Recognition of a SUF system NifU family Fe-S cluster assembly protein by a minibinder

The target is a SUF system NifU family Fe-S cluster assembly protein from Magnetococcales, and the binder has 64 residues. The structures and binding outcomes described here are all computer predictions, not measurements.

Target sequence: MKIDRELYEEMILDHNRRPVHYMQIPRDANHHACGFNPLCGDEFTIHLRIEDGVIREAGFEGVGCAVSVASTSMMIESLEGLHMDEAEARFRRMTAFLHGDSAISDEEIQNLGKLQVLGGVLDFPDRIKCANLAWFILHAALKKDDNTVCTE

Starting design: QELNLDDYDVEIRGEMPLRKGRILYDVILRDKSTGDRYAAPLVIDSKTGELLDYFINYRLPPRQ

Folding the sequences together gives this model.
């Protein structure tokens, strides 16, 4: 499936204009992780409030390039109400999608919903790590892992 | 929403070409009068250099 370049660019710009829950840290956050991409200097911390296995609130802080901000913003927007197991599955699908893994099916891609637009990054290989950073931080945060992650 | 780049020191961290002859620059702006720093993507017309759009989404923490 090919992603419309105009749609990809509009989503990048829209999410940089109004990044979802940027600097809005859940009061009772109980999961978090920090990560950075040394190639472009992206550095984010993602905070989650998880109750009974369900992500109730999510927010992020830090700085990054336009692609990494948009990816983080889209991810955060997609997390509220999601069970941890479903969030983990989404991480696996998204990272496989962004690496061009031929094993990911069209159905699995369609299950990403609006997140499919991030596939436009495949036309810009230097930015793939920018798009992935948020998802690896999410993975670490789901495990209550305090380790900094790196997308080198 | 009125950005005057003369008020800022600009550090370019990267770029991404956009359709229709535009370039997105990932920059850090430092306000010359206050020292405040912002991560602020800029959209530039690649032929004229005109600033077409910008986003000042992140005030960076103070350097301490």
């Amino acid at each position: 499936m090919k992603i419309d370049r105009e749609l990809y660019e509009e989503m990048i710009l829209d999410h940089n204009r109004r990044p979802v829950h940027y600097m809005q840290i859940p009061r009772d956050a109980n999961h978090h992780a920090c990560g950075f991409n040394p190639l472009c200097g992206d550095e984010f911390t993602i905070h989650l409030r998880i109750e009974d296995g369900v992500i109730r609130e999510a927010g992020f802080e830090g700085v990054g390039c336009a692609v990494s901000v948009a990816s983080t913003s889209m991810m955060i927007e997609s997390l509220e109400g999601l069970h941890m197991d479903e969030a983990e599955a989404r991480f696996r699908r998204m990272t496989a999608f962004l690496h061009g893994d031929s094993a990911i099916s069209d159905e699995e891609i369609q299950n990403l919903g609006k997140l499919q637009v991030l596939g436009g990054v495949l036309d810009f290989p230097d930015r793939i790590k920018c798009a992935n950073l948020a998802w690896f931080i999410l993975h670490a945060a789901l495990k209550k892992d305090d380790n900094t992650v790196c997308t080198e | 929403q009125e950005l005057n780049l003369d008020d800022y020191d600009v550090e370019i961290r990267g770029e991404m070409p956009l359709r229709k002859g535009r370039i997105l620059y990932d920059v850090i702006l430092r306000d010359k009068s206050t020292g405040d720093r912002y991560a602020a993507p800029l959209v530039i017309d690649s032929k004229t250099g005109e600033l077409l759009d910008y986003f000042i989404n992140y005030r960076l923490p103070p350097r301490q």

The starting design lays a four-stranded sheet against the target's helices and loops. On its first strand, M16 rests against target V67 and F124, while L18 and R19 meet the helix bearing E9. On the second, R22 pairs with target E9, L24 covers A66, and D26 forms a salt bridge with R127 and a hydrogen bond to the A66 backbone. The fourth strand brings D53, F55, N57 and Y58 to the target surface running from L13 to Y22. Each candidate is made from, and compared with, the best design so far, called the parent.

1. R to L at position 13 with D to S at position 53 is a predicted regression from the parent. Binder R13 only grazes target C40 and G41, and leucine makes no lasting contact. Serine gives up the salt bridge from binder D53 to target R17, which seems the likelier cost. The starting design remains the parent.

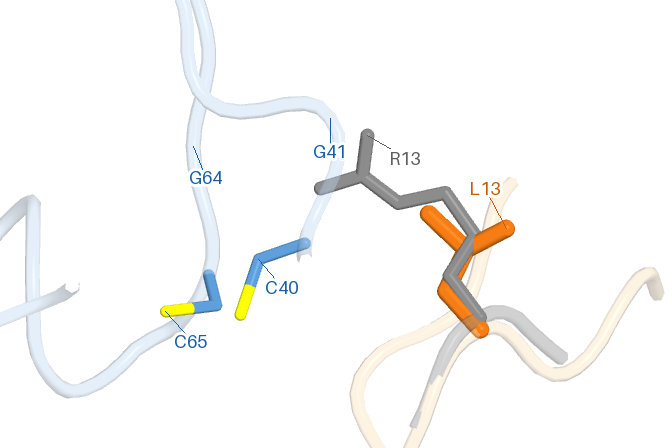
R to L at position 13 near target C40 and G41, with the old side chain gray, the new one orange and target residues blue. Here and below, any dashes link polar atoms that lie close in one sampled model; some don't hold up in repeat predictions, and the text doesn't count them.

2. With D to E at position 26, N to E at position 57 and Y to F at position 58 installed, the binder is expected to prove far inferior. It cannot be placed reliably on the target. Glutamate lengthens the side chain that bridges to target R127, while the other substitutions alter both residues that hydrogen bond to target N16. Any of these could be responsible.

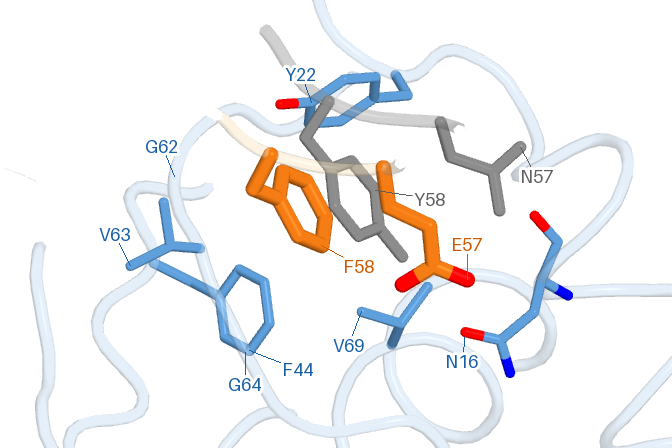
Y to F at position 58 and N to E at position 57, with target N16, Y22 and V69.

3. Under L to Y at position 18 and P to G at position 41, modelled binding is much worse. No dependable complex emerges. Tyrosine adds bulk where leucine lies against target E9, and glycine removes the ring touching target A66 while possibly loosening the binder's third strand.

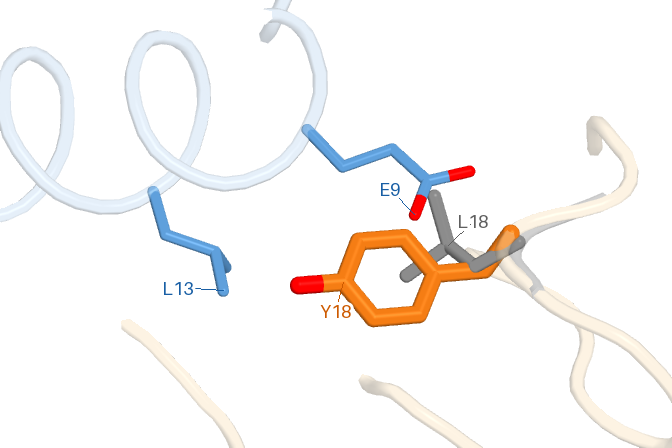
L to Y at position 18, with target E9 and L13.

4. Q to Y at position 1, R to Q at position 19 and L to K at position 24 may render the binder far less potent, by prediction. Its placement becomes uncertain. Binder Q1 has no regular partner, but R19 pairs with target E6, and L24 covers target A66. Putting a charge against that small nonpolar residue is a plausible cause.

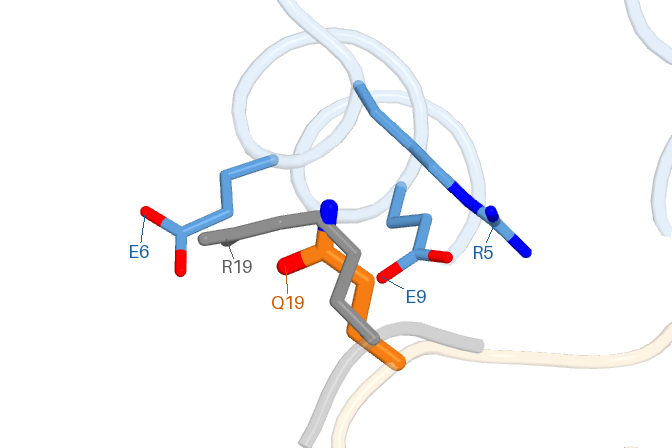
R to Q at position 19, with target R5, E6 and E9.

5. L to I at position 24 with D to E at position 53 brings essentially no computed change from the parent. Isoleucine still covers target A66, and glutamate keeps the salt bridge to target R17. Both preserve the chemistry of the residue they replace, and neither is carried forward.

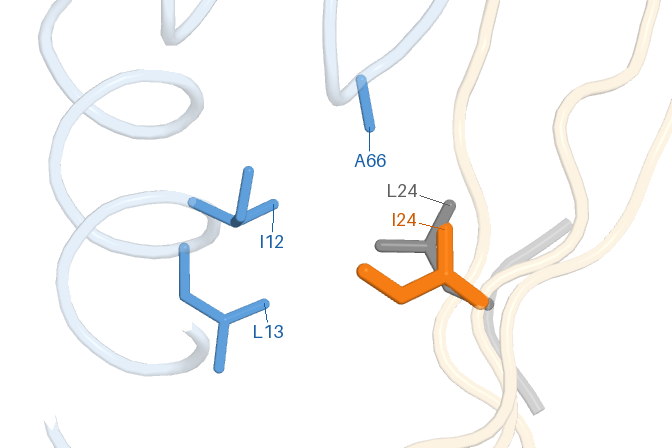
L to I at position 24, with target I12, L13 and A66.

6. With M to W at position 16 and F to I at position 55 installed, the predicted binder is greatly inferior. There is no trustworthy bound arrangement to inspect. A rigid indole may not fit where flexible methionine meets target V67 and F124, and isoleucine replaces a ring that spans target L13, N16 and R17.

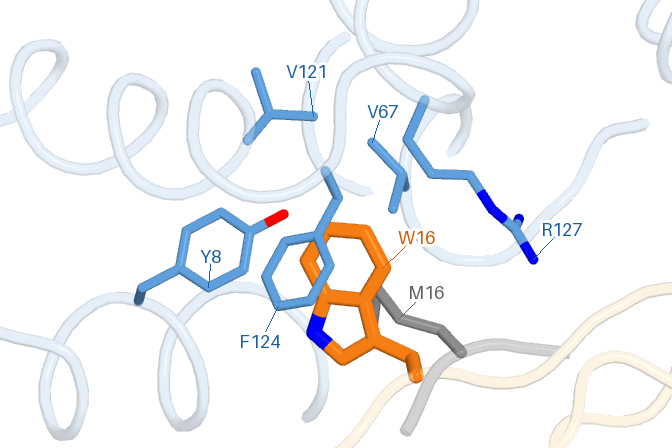
M to W at position 16, with target Y8, V67 and F124.

7. Under R to T at position 19, N to L at position 57 and R to P at position 63, predicted binding is better. Threonine forfeits the salt bridge to target E6, but keeps the contacts along that helix and adds a hydrogen bond to E9, for which its short hydroxyl side chain seems well placed. Binder L57 loses the asparagine's hold on target N16 and P19, though neighboring I56 now reaches P19. Position 63 has no steady contact before or after. The gain belongs to the set, and this candidate becomes the parent.

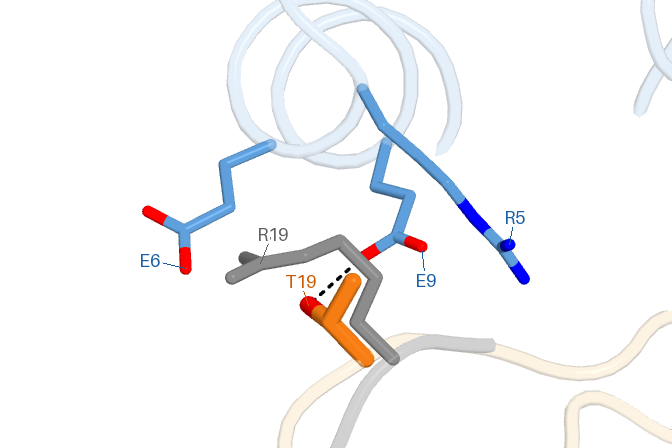
R to T at position 19, with target R5, E6 and E9.

8. T to S at position 19, L to A at position 24 and Y to W at position 58 are predicted to leave the binder much less potent. The model finds no convincing way to seat it. Serine and alanine withdraw nonpolar surface from the target's E9 helix and A66, respectively, while tryptophan may crowd target Y22 and V63.

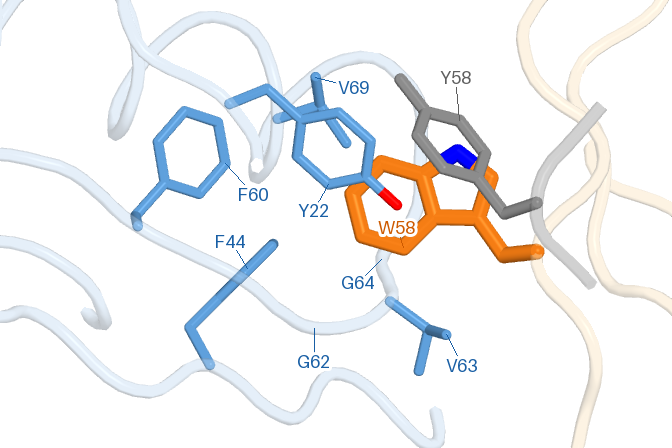
Y to W at position 58, with target Y22, V63 and V69.

9. M to A at position 16 with L to V at position 24 is a steep computed regression. The binding geometry is left unresolved. Both side chains shrink, probably leaving target V67, F124 and A66 poorly covered.

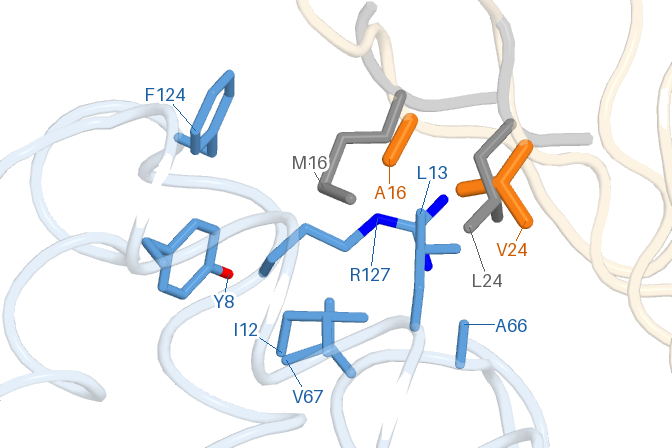
M to A at position 16 and L to V at position 24, with target A66, V67 and F124.

10. With L to M at position 18 and F to H at position 55 installed, the binder is expected to be inferior. Methionine extends from target E9 to L13, but histidine holds only R17, losing the phenylalanine's contacts with L13 and N16. A smaller, more polar ring appears to cover this helix less well. Binder P17 also loses a backbone hydrogen bond to target R5, although binder K20 gains a salt bridge to E6.

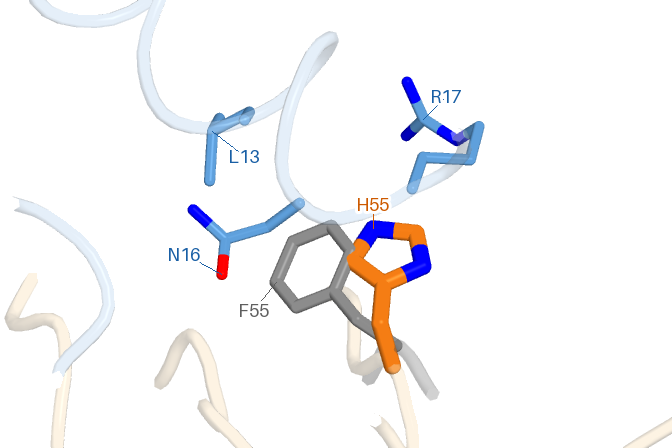
F to H at position 55, with target L13, N16 and R17.

11. Under P to A at position 41 and Y to K at position 58, modelled binding improves. The proline only brushes the target, and alanine has no lasting contact. Lysine stays against target V63 but releases Y22, which binder L57 now takes up. Binder A39 and P17 gain contacts with target V63 and F124, respectively, while I56 and L60 lose theirs with P19 and V63. The benefit may lie in this resettling of nonpolar groups, and both substitutions pass into the new parent.

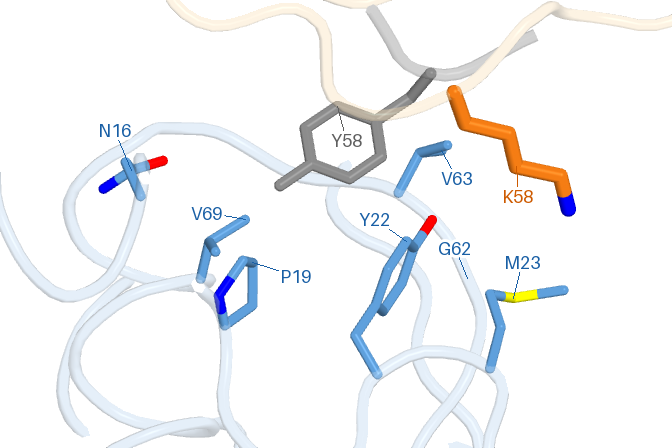
Y to K at position 58, with target Y22 and V63.

12. R to K at position 22 and A to V at position 39 may make the binder more potent than the parent, according to the prediction. Lysine preserves the salt bridge to target E9, and valine offers target V63 more hydrocarbon than alanine does, plausibly a closer fit. Binder M16 also reaches target Y8. The pair is carried forward, its separate contributions unknown.

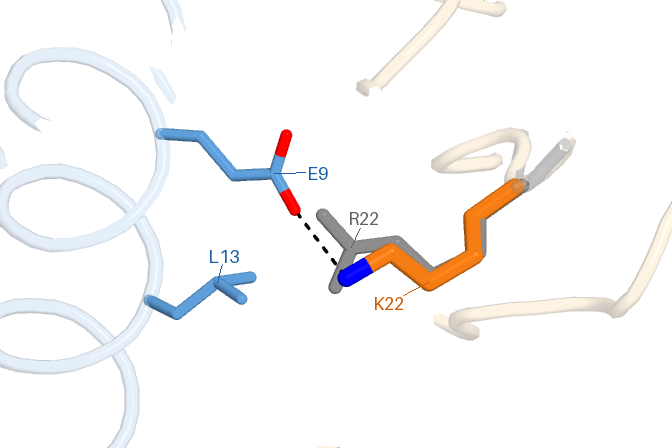
R to K at position 22, with target E9 and L13.

13. L to F at position 18 with F to M at position 55 leaves predicted binding about level with the parent. Phenylalanine adds target I12 and L13 to the contact with E9, and methionine spans target L13, N16 and R17 as the ring did, suggesting that aromaticity is dispensable there. Binder K20 gains a salt bridge to target E6 as K22 loses its own to E9. The parent stays.

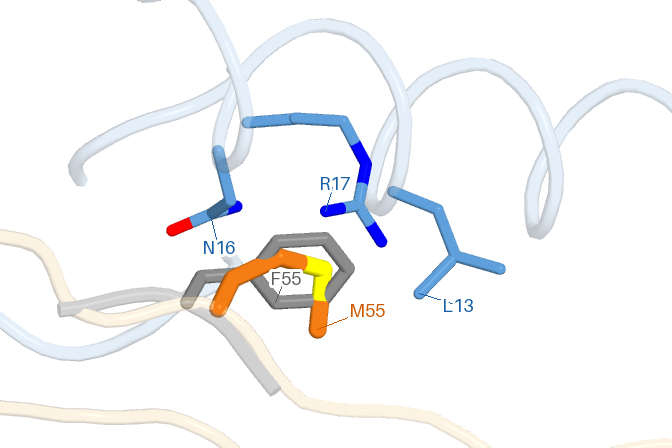
F to M at position 55, with target L13, N16 and R17.

14. With D to N at position 26 and K to M at position 58 installed, the modelled binder is far inferior. Asparagine keeps the hydrogen bond to the target's A66 backbone but, being neutral, loses the salt bridge to R127. Methionine moves from target V63 to Y22 and M23. Binder M16 also leaves target V67 and F124, so the lost charge pair may help hold that side of the interface in place.

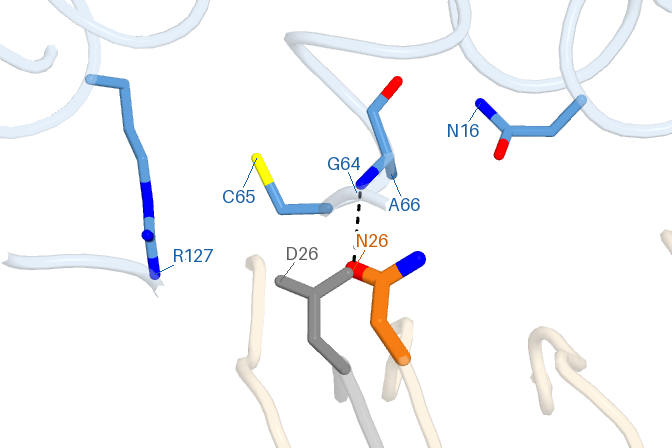
D to N at position 26, with target C65, A66 and R127.

15. Under E to N at position 15, A to R at position 41 and F to L at position 55, computed binding is much worse. Asparagine retains the backbone hydrogen bond to target R127, while leucine loses target L13. Arginine makes new hydrogen bonds to target N16 and the backbone of G64 and C65, yet binder L24 leaves A66 and M16 leaves V67 and F124. The long side chain may win its polar contacts by displacing nonpolar ones.

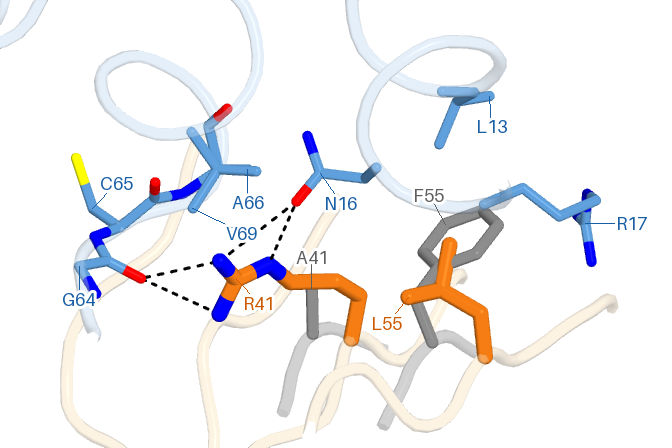
F to L at position 55 and A to R at position 41, with target L13, N16, G64 and C65.

16. E to Q at position 15 and L to A at position 57 are expected to render the binder far less potent. Glutamine keeps the backbone hydrogen bond to target R127. In this parent, binder L57 nestles among target Y22, V63 and V69, whereas alanine only skims Y22. Vacating that nonpolar site is the more evident loss, though removing the charge at position 15 could also matter.

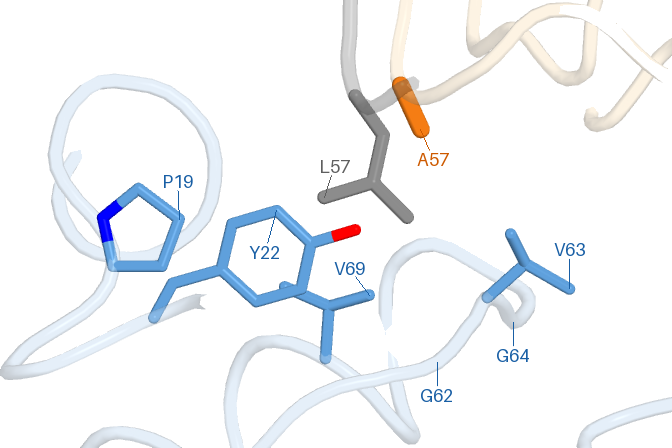
L to A at position 57, with target Y22, V63 and V69.

17. D to S at position 26 with F to I at position 55 is a large predicted regression. Isoleucine keeps the phenylalanine's partners, and serine still bonds to the target's A66 backbone, but the salt bridge to R127 disappears. The binder's first strand also loses contacts with target R127, V67 and E9. As in candidate 14, a neutral residue at position 26 accompanies a loosening of that strand.

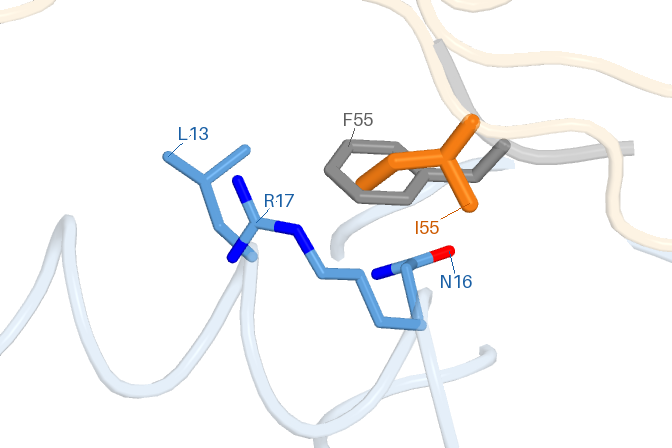
F to I at position 55, with target L13, N16 and R17.

18. With R to L at position 13, K to P at position 20 and D to E at position 26 installed, the binder is predicted to be far inferior. No reliable complex results. Binder R13 and K20 touch the target only lightly, though proline could distort the loop. Glutamate at position 26 recurs from candidate 2, hinting that length matters there as well as charge.

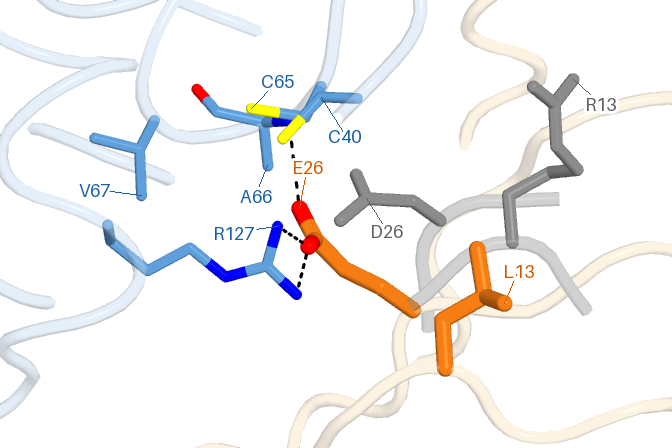
D to E at position 26 and R to L at position 13, with target C40, A66 and R127.

The best design overall is candidate 12, which also carries the substitutions of candidates 7 and 11. It is predicted to bind far better than the starting design, with a confidently modelled interface.

Final design: QELNLDDYDVEIRGEMPLTKGKILYDVILRDKSTGDRYVAALVIDSKTGELLDYFILKRLPPPQ

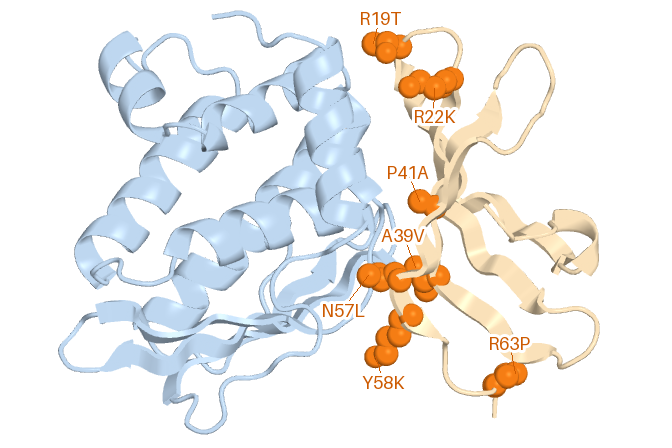
The final complex, with the target pale blue, the binder pale orange and side chains that differ from the start as orange spheres.

The predictions favor a binder that covers several nonpolar patches and pairs with the charges around them, although no substitution is tested alone. They favor methionine at position 16 against target Y8, V67 and F124, leucine or isoleucine at 24 over A66, and phenylalanine or methionine at 55 along L13, N16 and R17. Valine at 39, leucine at 57 and lysine at 58 gather around target V63, with the leucine also reaching Y22 and V69.

Among polar residues, the predictions favor aspartate at binder position 26 for target R127 and the A66 backbone, threonine at 19 and a basic residue at 22 for target E9, and an acid at 53 for target R17. They disfavor the candidates that lengthen or neutralize position 26, shrink 16, 24 or 57, or put tryptophan at 16 or 58, lysine at 24 or arginine at 41. New contacts appear to be of little value when the established nonpolar ones are lost in exchange.